# Designing a minibinder against an Anaeromyxobacter DUF2383 domain-containing protein

The target is a DUF2383 domain-containing protein from Anaeromyxobacter.

Target sequence: MKESHVIAELSRLMELEIDALQAYDVAIAWVGGAGTTIGGELARFKVEHQRHALALHEALHALGGRAPDVEPDVQGVVIGALTPPLRRLNAQELLEAMRWNEQLTTAVYRKVLGTPLPADVRALVERAGDDEQRHLAWLEEALARAIWLDTSSVAALP

Starting binder sequence: MTIDELEKLLESFKKELLEFFKNYKEDSDKEDLEEYIEVYYNEDNGTFELEITIKFGDLRFQLFFFGDKTTEEVKKILDEFLNFIKKAIKNQ

In silico complex, binder last:
Amino acid sequence: MKESHVIAELSRLMELEIDALQAYDVAIAWVGGAGTTIGGELARFKVEHQRHALALHEALHALGGRAPDVEPDVQGVVIGALTPPLRRLNAQELLEAMRWNEQLTTAVYRKVLGTPLPADVRALVERAGDDEQRHLAWLEEALARAIWLDTSSVAALP
Amino acid sequence: MTIDELEKLLESFKKELLEFFKNYKEDSDKEDLEEYIEVYYNEDNGTFELEITIKFGDLRFQLFFFGDKTTEEVKKILDEFLNFIKKAIKNQ
């Protein structure tokens, strides 16, 4: 297994994690902040994306790889759509957008796990991928249960 | 699912996407649509990778999946993805 292949895969994952941070900031602000029911869950997921980005950066550095270019305009399918024009979206459409972001990230983690990886890198990717799957599952359940109907009838926390 | 079935679904997706943007572009002369579709089929284990990137102005939409999904699962995912793209573009 070549280090350059591992570096390329980790770089792709790190770019996705960095893009996720921006998308989560926009989504949390849009729903009224981390004190709301939806915003609180999104904020917890954002913290996990931050940890993943840091761990991936450290792994890349240990392998002698370049840190990826973290330009804000390198955004996933939903991140660009979530910025100014998605401020007109309702809560359901916002959750749909976040679900597509997590689907993309989860799928890339699963692909990377299907390639040969050093044991410590595999352990990192497995743990981060499990977190992303949890985020995706929560968003899919939230959409199936239409949780925004409860949020729209409840005063903002605290 | 076979490579032929996947290619048929992708052609339908591409046709629908291009028809949507053709009609939308008549109302807006300034945005170019870019679409990139890459497929890798792993003959050793019968899985495939699909990556779709759609760019329109400042918007970028990406779909990636990997594995041995059924034709019905892929069709559902592509239909949902296309519908989300259409909605996002109309809210511009």

All structures and binding outcomes here are computed predictions, with no experimental measurement behind them.

## 1. Q62->E/F64->I

On the binder's third strand, Q62 touches target V77, while F64 contacts target A107, V108 and K111 and makes a backbone hydrogen bond to Q103. With both replaced, predicted affinity is much higher, and this becomes the best design so far.

The pose shifts. E62 forms a salt bridge with target R12, I64 keeps the backbone bond and the A107 contact, and both reach target L104. Binder E51 also pairs with target K111, and binder F66 gains target A107 and R110. Better charge pairing and a closer fit probably help, though neither substitution can be credited alone.

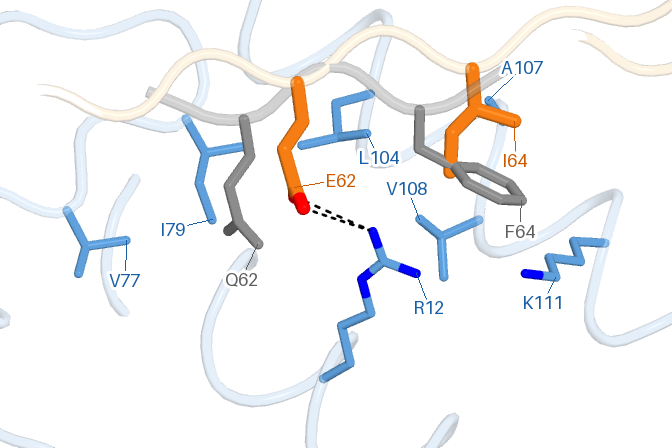
Q62->E/F64->I, with old side chains in gray, new ones in orange and target residues, including R12, L104 and A107, in blue. Dashes in these pictures mark polar contacts in a single prediction; the description keeps to bonds found in a majority of the models.

## 2. F66->P

Binder F66, further along that strand, lies against target A107, R110 and K111. Proline gives much lower predicted affinity. It retains only the R110 contact, and probably both covers too little surface and distorts the strand.

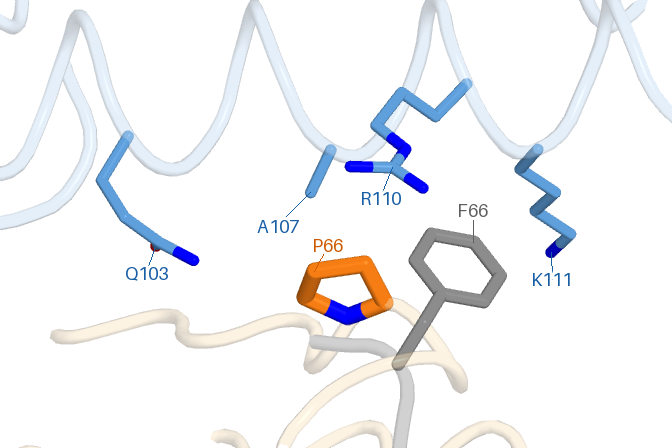
F66->P beside target A107, R110 and K111.

## 3. F84->I/A88->E

In the binder's second helix, F84 contacts target A81, E96, A97 and W100, while A88 has no consistent partner. Predicted affinity falls sharply. The variant cannot be placed reliably on the target, so its contacts are unknown. Losing the broad aromatic ring is a plausible cause, but the added charge may also matter.

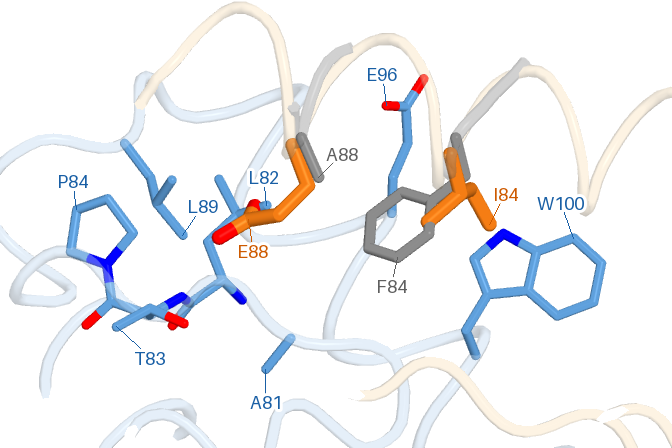
F84->I/A88->E overlaid on the earlier pose, near target A81, E96 and W100.

## 4. I64->W

Binder I64 sits against target L104 and A107, with a backbone bond to Q103. This variant has much lower predicted affinity, and its bound position is uncertain. Tryptophan may be too bulky for a site that accommodates isoleucine and, in the starting pose, phenylalanine.

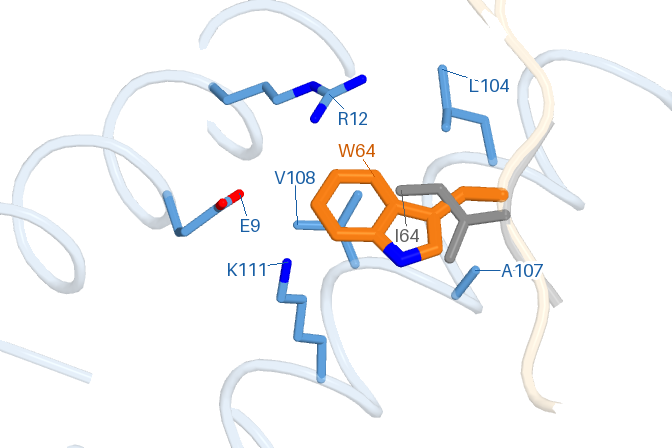
I64->W near target L104, A107 and V108.

## 5. L63->H/F66->W

On the third strand, binder L63 touches target W100, and F66 covers target A107, R110 and K111. The pair lowers predicted affinity greatly. H63 contacts target W100 and Q103, while W66 keeps R110 and K111 but loses A107. A more polar neighbor for W100 or a poorly fitting larger ring could be responsible.

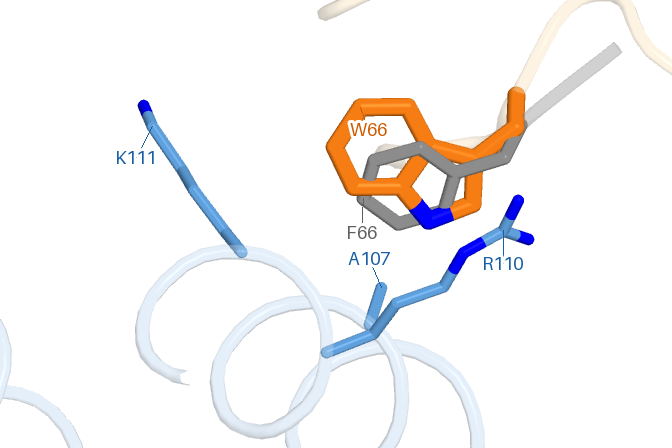
F66->W with target A107, R110 and K111.

## 6. N91->H/Q92->E

At the end of the binder's second helix, N91 hydrogen-bonds to target E93, and the terminal Q92 has no stable contact. Predicted affinity is essentially unchanged, and neither substitution is kept. H91 touches target L89 and still bonds to E93, while E92 only grazes target R88, suggesting an exchange of similar interactions.

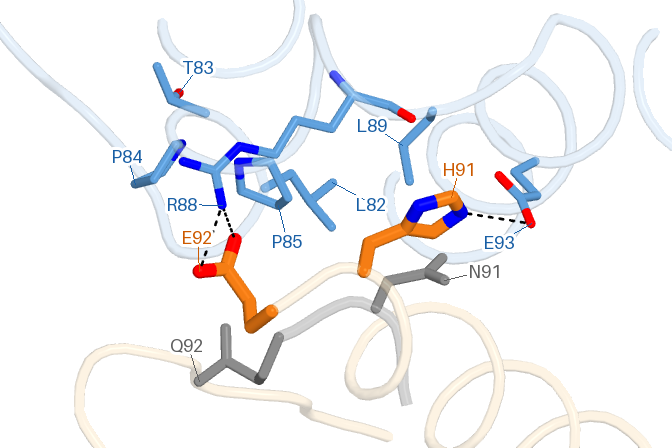
N91->H/Q92->E near target R88, L89 and E93.

## 7. F66->P/F81->L

Binder F66 meets target A107, R110 and K111, and F81 in the second helix rests against target W100. The result is much lower predicted affinity. L81 still touches W100, but P66 keeps only R110, and binder D68 loses its salt bridge to that arginine. Proline was harmful alone, so this says little about leucine.

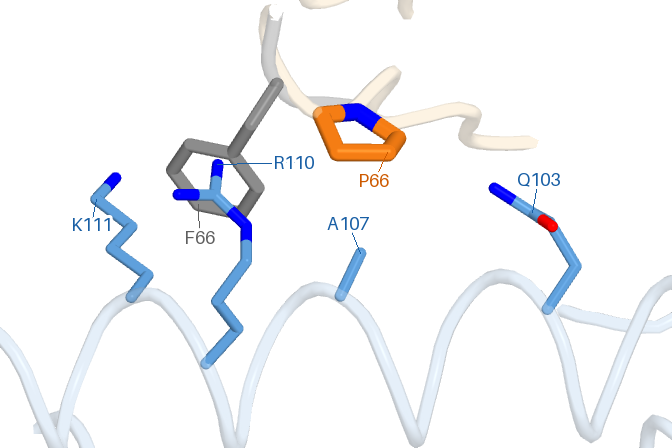
F66->P alongside target Q103, A107, R110 and K111.

## 8. R60->Y/F84->R

Binder R60, on the third strand, brushes target I79 and G80, whereas F84 lies against target A81, E96, A97 and W100. Predicted affinity is far lower, and no dependable binding arrangement emerges. Arginine probably suits the largely nonpolar patch around A97 and W100 poorly, although its effect is not isolated.

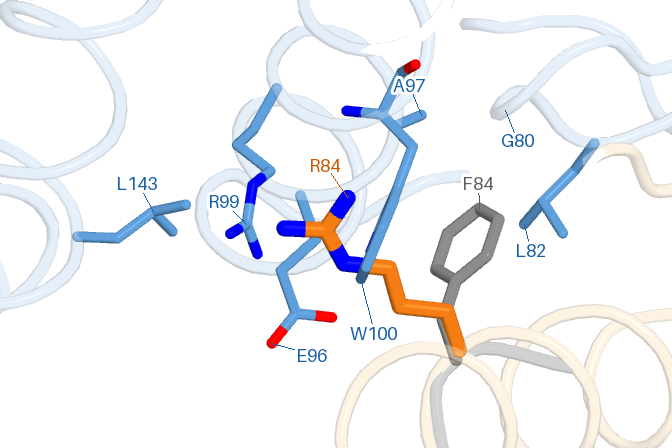
F84->R overlaid on the earlier pose, near target E96, A97 and W100.

## 9. N45->Y

N45 sits in a binder loop and makes no lasting contact with the target. Predicted affinity is higher with tyrosine, which joins E62 and I64 in the best design so far.

Y45 lies against target R110 and G114 and hydrogen-bonds to the R110 backbone. The longer side chain appears to extend the interface, offering a ring for packing and a hydroxyl for bonding.

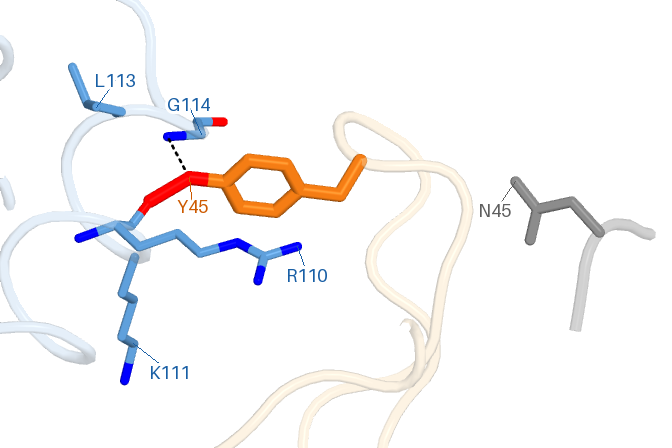
N45->Y near target R110 and G114, with the old binder overlaid on the new pose.

## 10. F66->Y/I77->F

Binder F66 contacts target A107, R110 and K111, and I77 in the second helix touches target W100. Together the substitutions lower predicted affinity. Y66 keeps R110 and bonds to the K111 backbone but loses A107, while F77 touches target W100 and Q103. Every replacement tried so far for F66 loses A107, which hints that this contact matters.

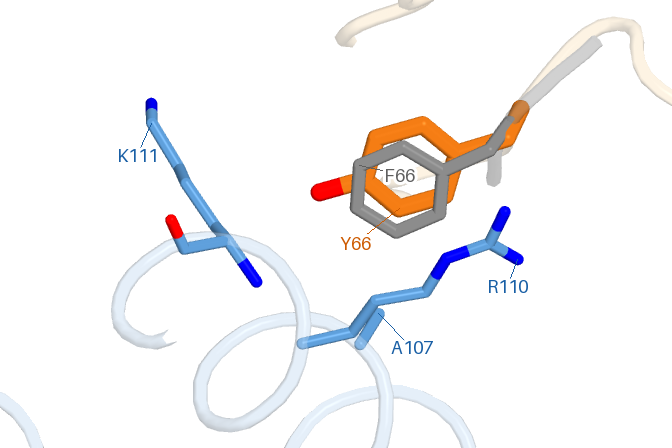
F66->Y beside target A107, R110 and K111.

## 11. D58->L/R60->W

Binder loop residue D58 has no regular target partner, and R60 only skims target V78 in the best design so far. Predicted affinity drops steeply, leaving no trustworthy pose. The sparse original contacts do not explain the loss.

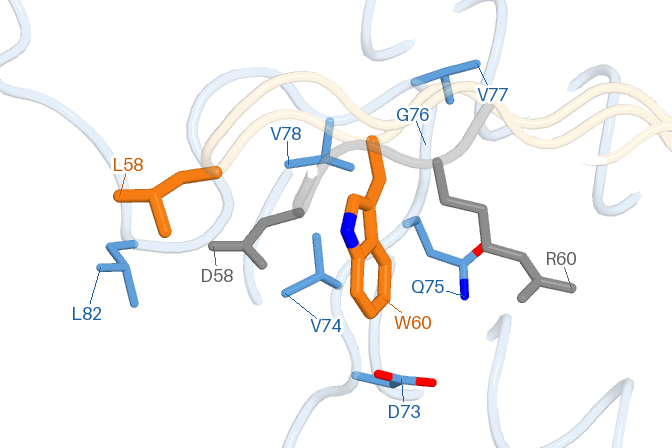
D58->L/R60->W near target V74, V77 and V78.

## 12. E80->I

E80, in the binder's second helix, forms a salt bridge with target R99 and touches W100. Isoleucine makes predicted affinity much lower. The binder's placement becomes uncertain, but a branched nonpolar side chain cannot pair with arginine, which may contribute.

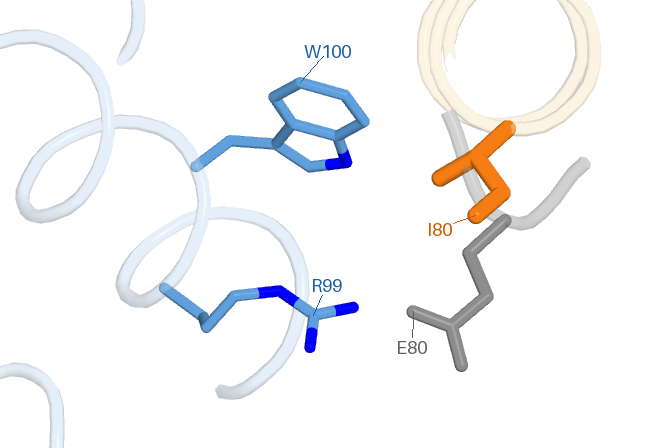
E80->I beside target R99 and W100.

## 13. R60->V

Binder R60 makes only glancing contact with target V78. Predicted affinity stays about the same, so arginine remains. V60 lightly brushes target V78 through A81, suggesting that neither side chain contributes much here.

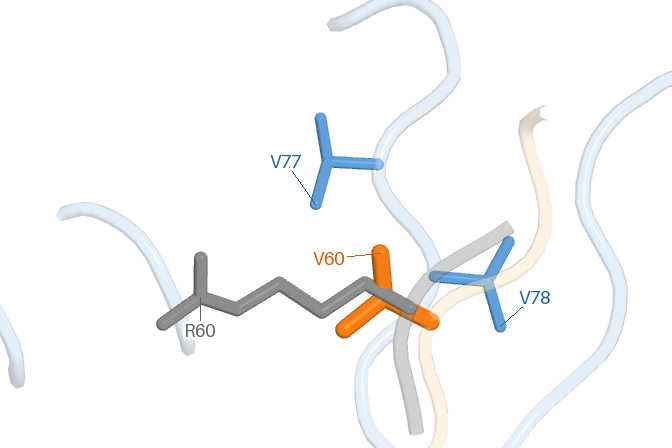
R60->V near target V77 and V78.

## 14. E80->F

Binder E80, the partner of target R99 and W100, now becomes aromatic. Predicted affinity is far lower, with no reliable model of the complex. As with isoleucine, added hydrophobic surface apparently cannot replace the acid, even beside a tryptophan.

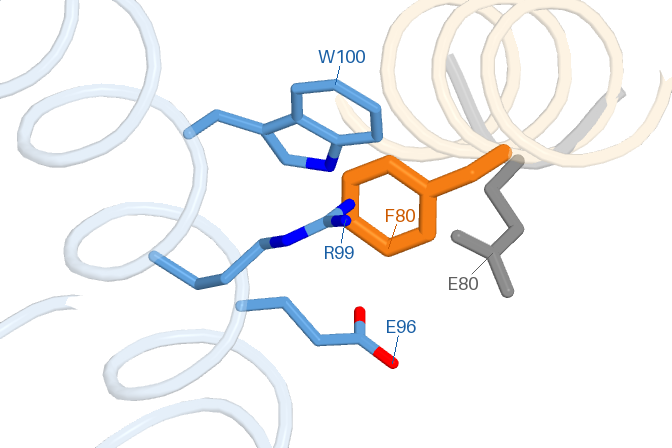
E80->F overlaid on the earlier pose, near target E96, R99 and W100.

## 15. F84->M

Binder F84 spans target E96, A97 and W100. A large fall in predicted affinity follows its replacement. M84 reaches only W100, and binder L63 loses its own contact with that residue. This single substitution suggests that the rigid, flat ring supports the surrounding packing in a way flexible methionine cannot.

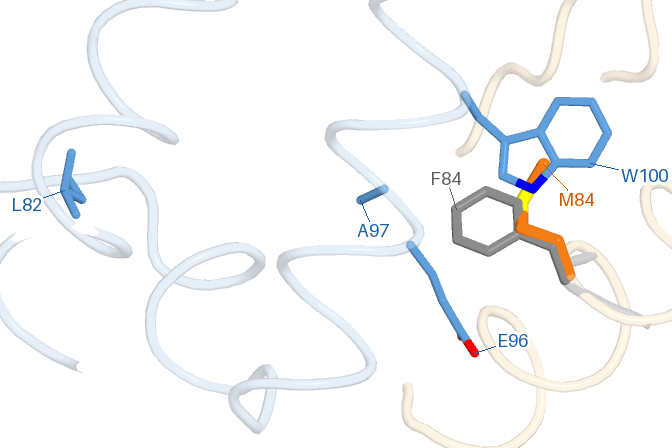
F84->M with target E96, A97 and W100.

## 16. I3->E/N91->K

I3, in the binder's first helix, has no persistent target contact, while N91 hydrogen-bonds to target E93. The variant has higher predicted affinity, and both substitutions are carried forward.

K91 forms a salt bridge with E93 and a hydrogen bond to the backbone of target R88. Binder Q92 gains a backbone bond to R88, although binder Y45 loses its interactions with target R110. Since E3 stays out of the interface, the long, positive lysine is the likelier cause, but neither change is tested alone.

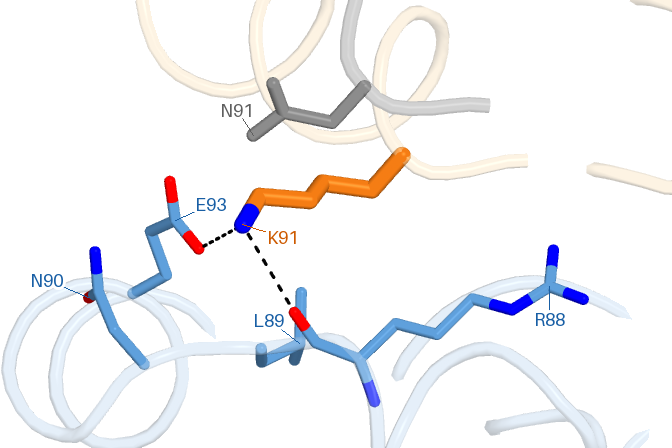
N91->K near target R88, L89 and E93.

## 17. E80->R/F81->K

In the best design so far, binder E80 and F81 both rest against target W100. Predicted affinity is much lower with the two basic residues, and the bound arrangement is unresolved. They may be repelled by target R99, and lysine also removes an aromatic partner for W100.

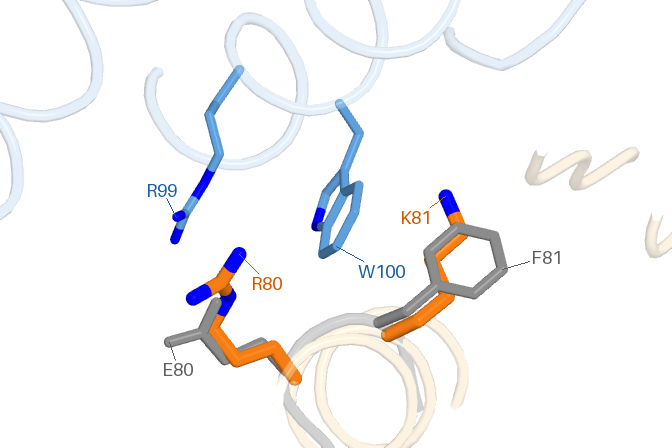
E80->R/F81->K beside target R99 and W100.

## The final design

The best design overall is variant 16, carrying I3->E/N45->Y/Q62->E/F64->I/N91->K. Its predicted affinity is much higher than the starting design's, and its interface is modelled with confidence.

Final binder sequence: MTEDELEKLLESFKKELLEFFKNYKEDSDKEDLEEYIEVYYNEDYGTFELEITIKFGDLRFELIFFGDKTTEEVKKILDEFLNFIKKAIKKQ

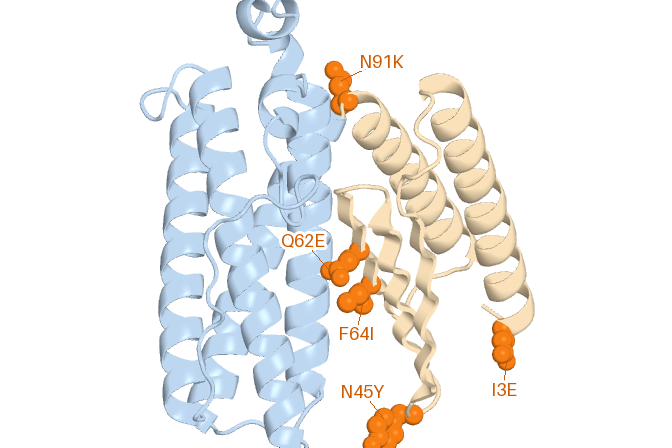
The final complex, with the target in pale blue, the binder in pale orange and side chains that differ from the start as orange spheres.

## What this target wants from a binder

The predictions favor a nonpolar cluster around target W100, built from binder L63, I77, F81 and F84, with the clearest evidence for phenylalanine at 84. On the third strand, they favor compact, hydrophobic I64 against target L104 and A107, and phenylalanine at 66 across target A107, R110 and K111.

Around this core they favor complementary charges. Binder E49, E51, E62 and D68 face the target's basic R12, R110 and K111, while binder K87 and K91 meet target E96 and E93. Glutamate is preferred at binder position 80, although its bridge to target R99 is absent from the final model. Tyrosine at binder position 45 helps when introduced, but its contacts do not persist.

The predictions argue against proline at binder position 66, tryptophan at 64, hydrophobic replacements at 80 and loss of the ring at 84. Basic residues at 80 and 81 together also fare badly, as does leucine at 58 combined with tryptophan at 60.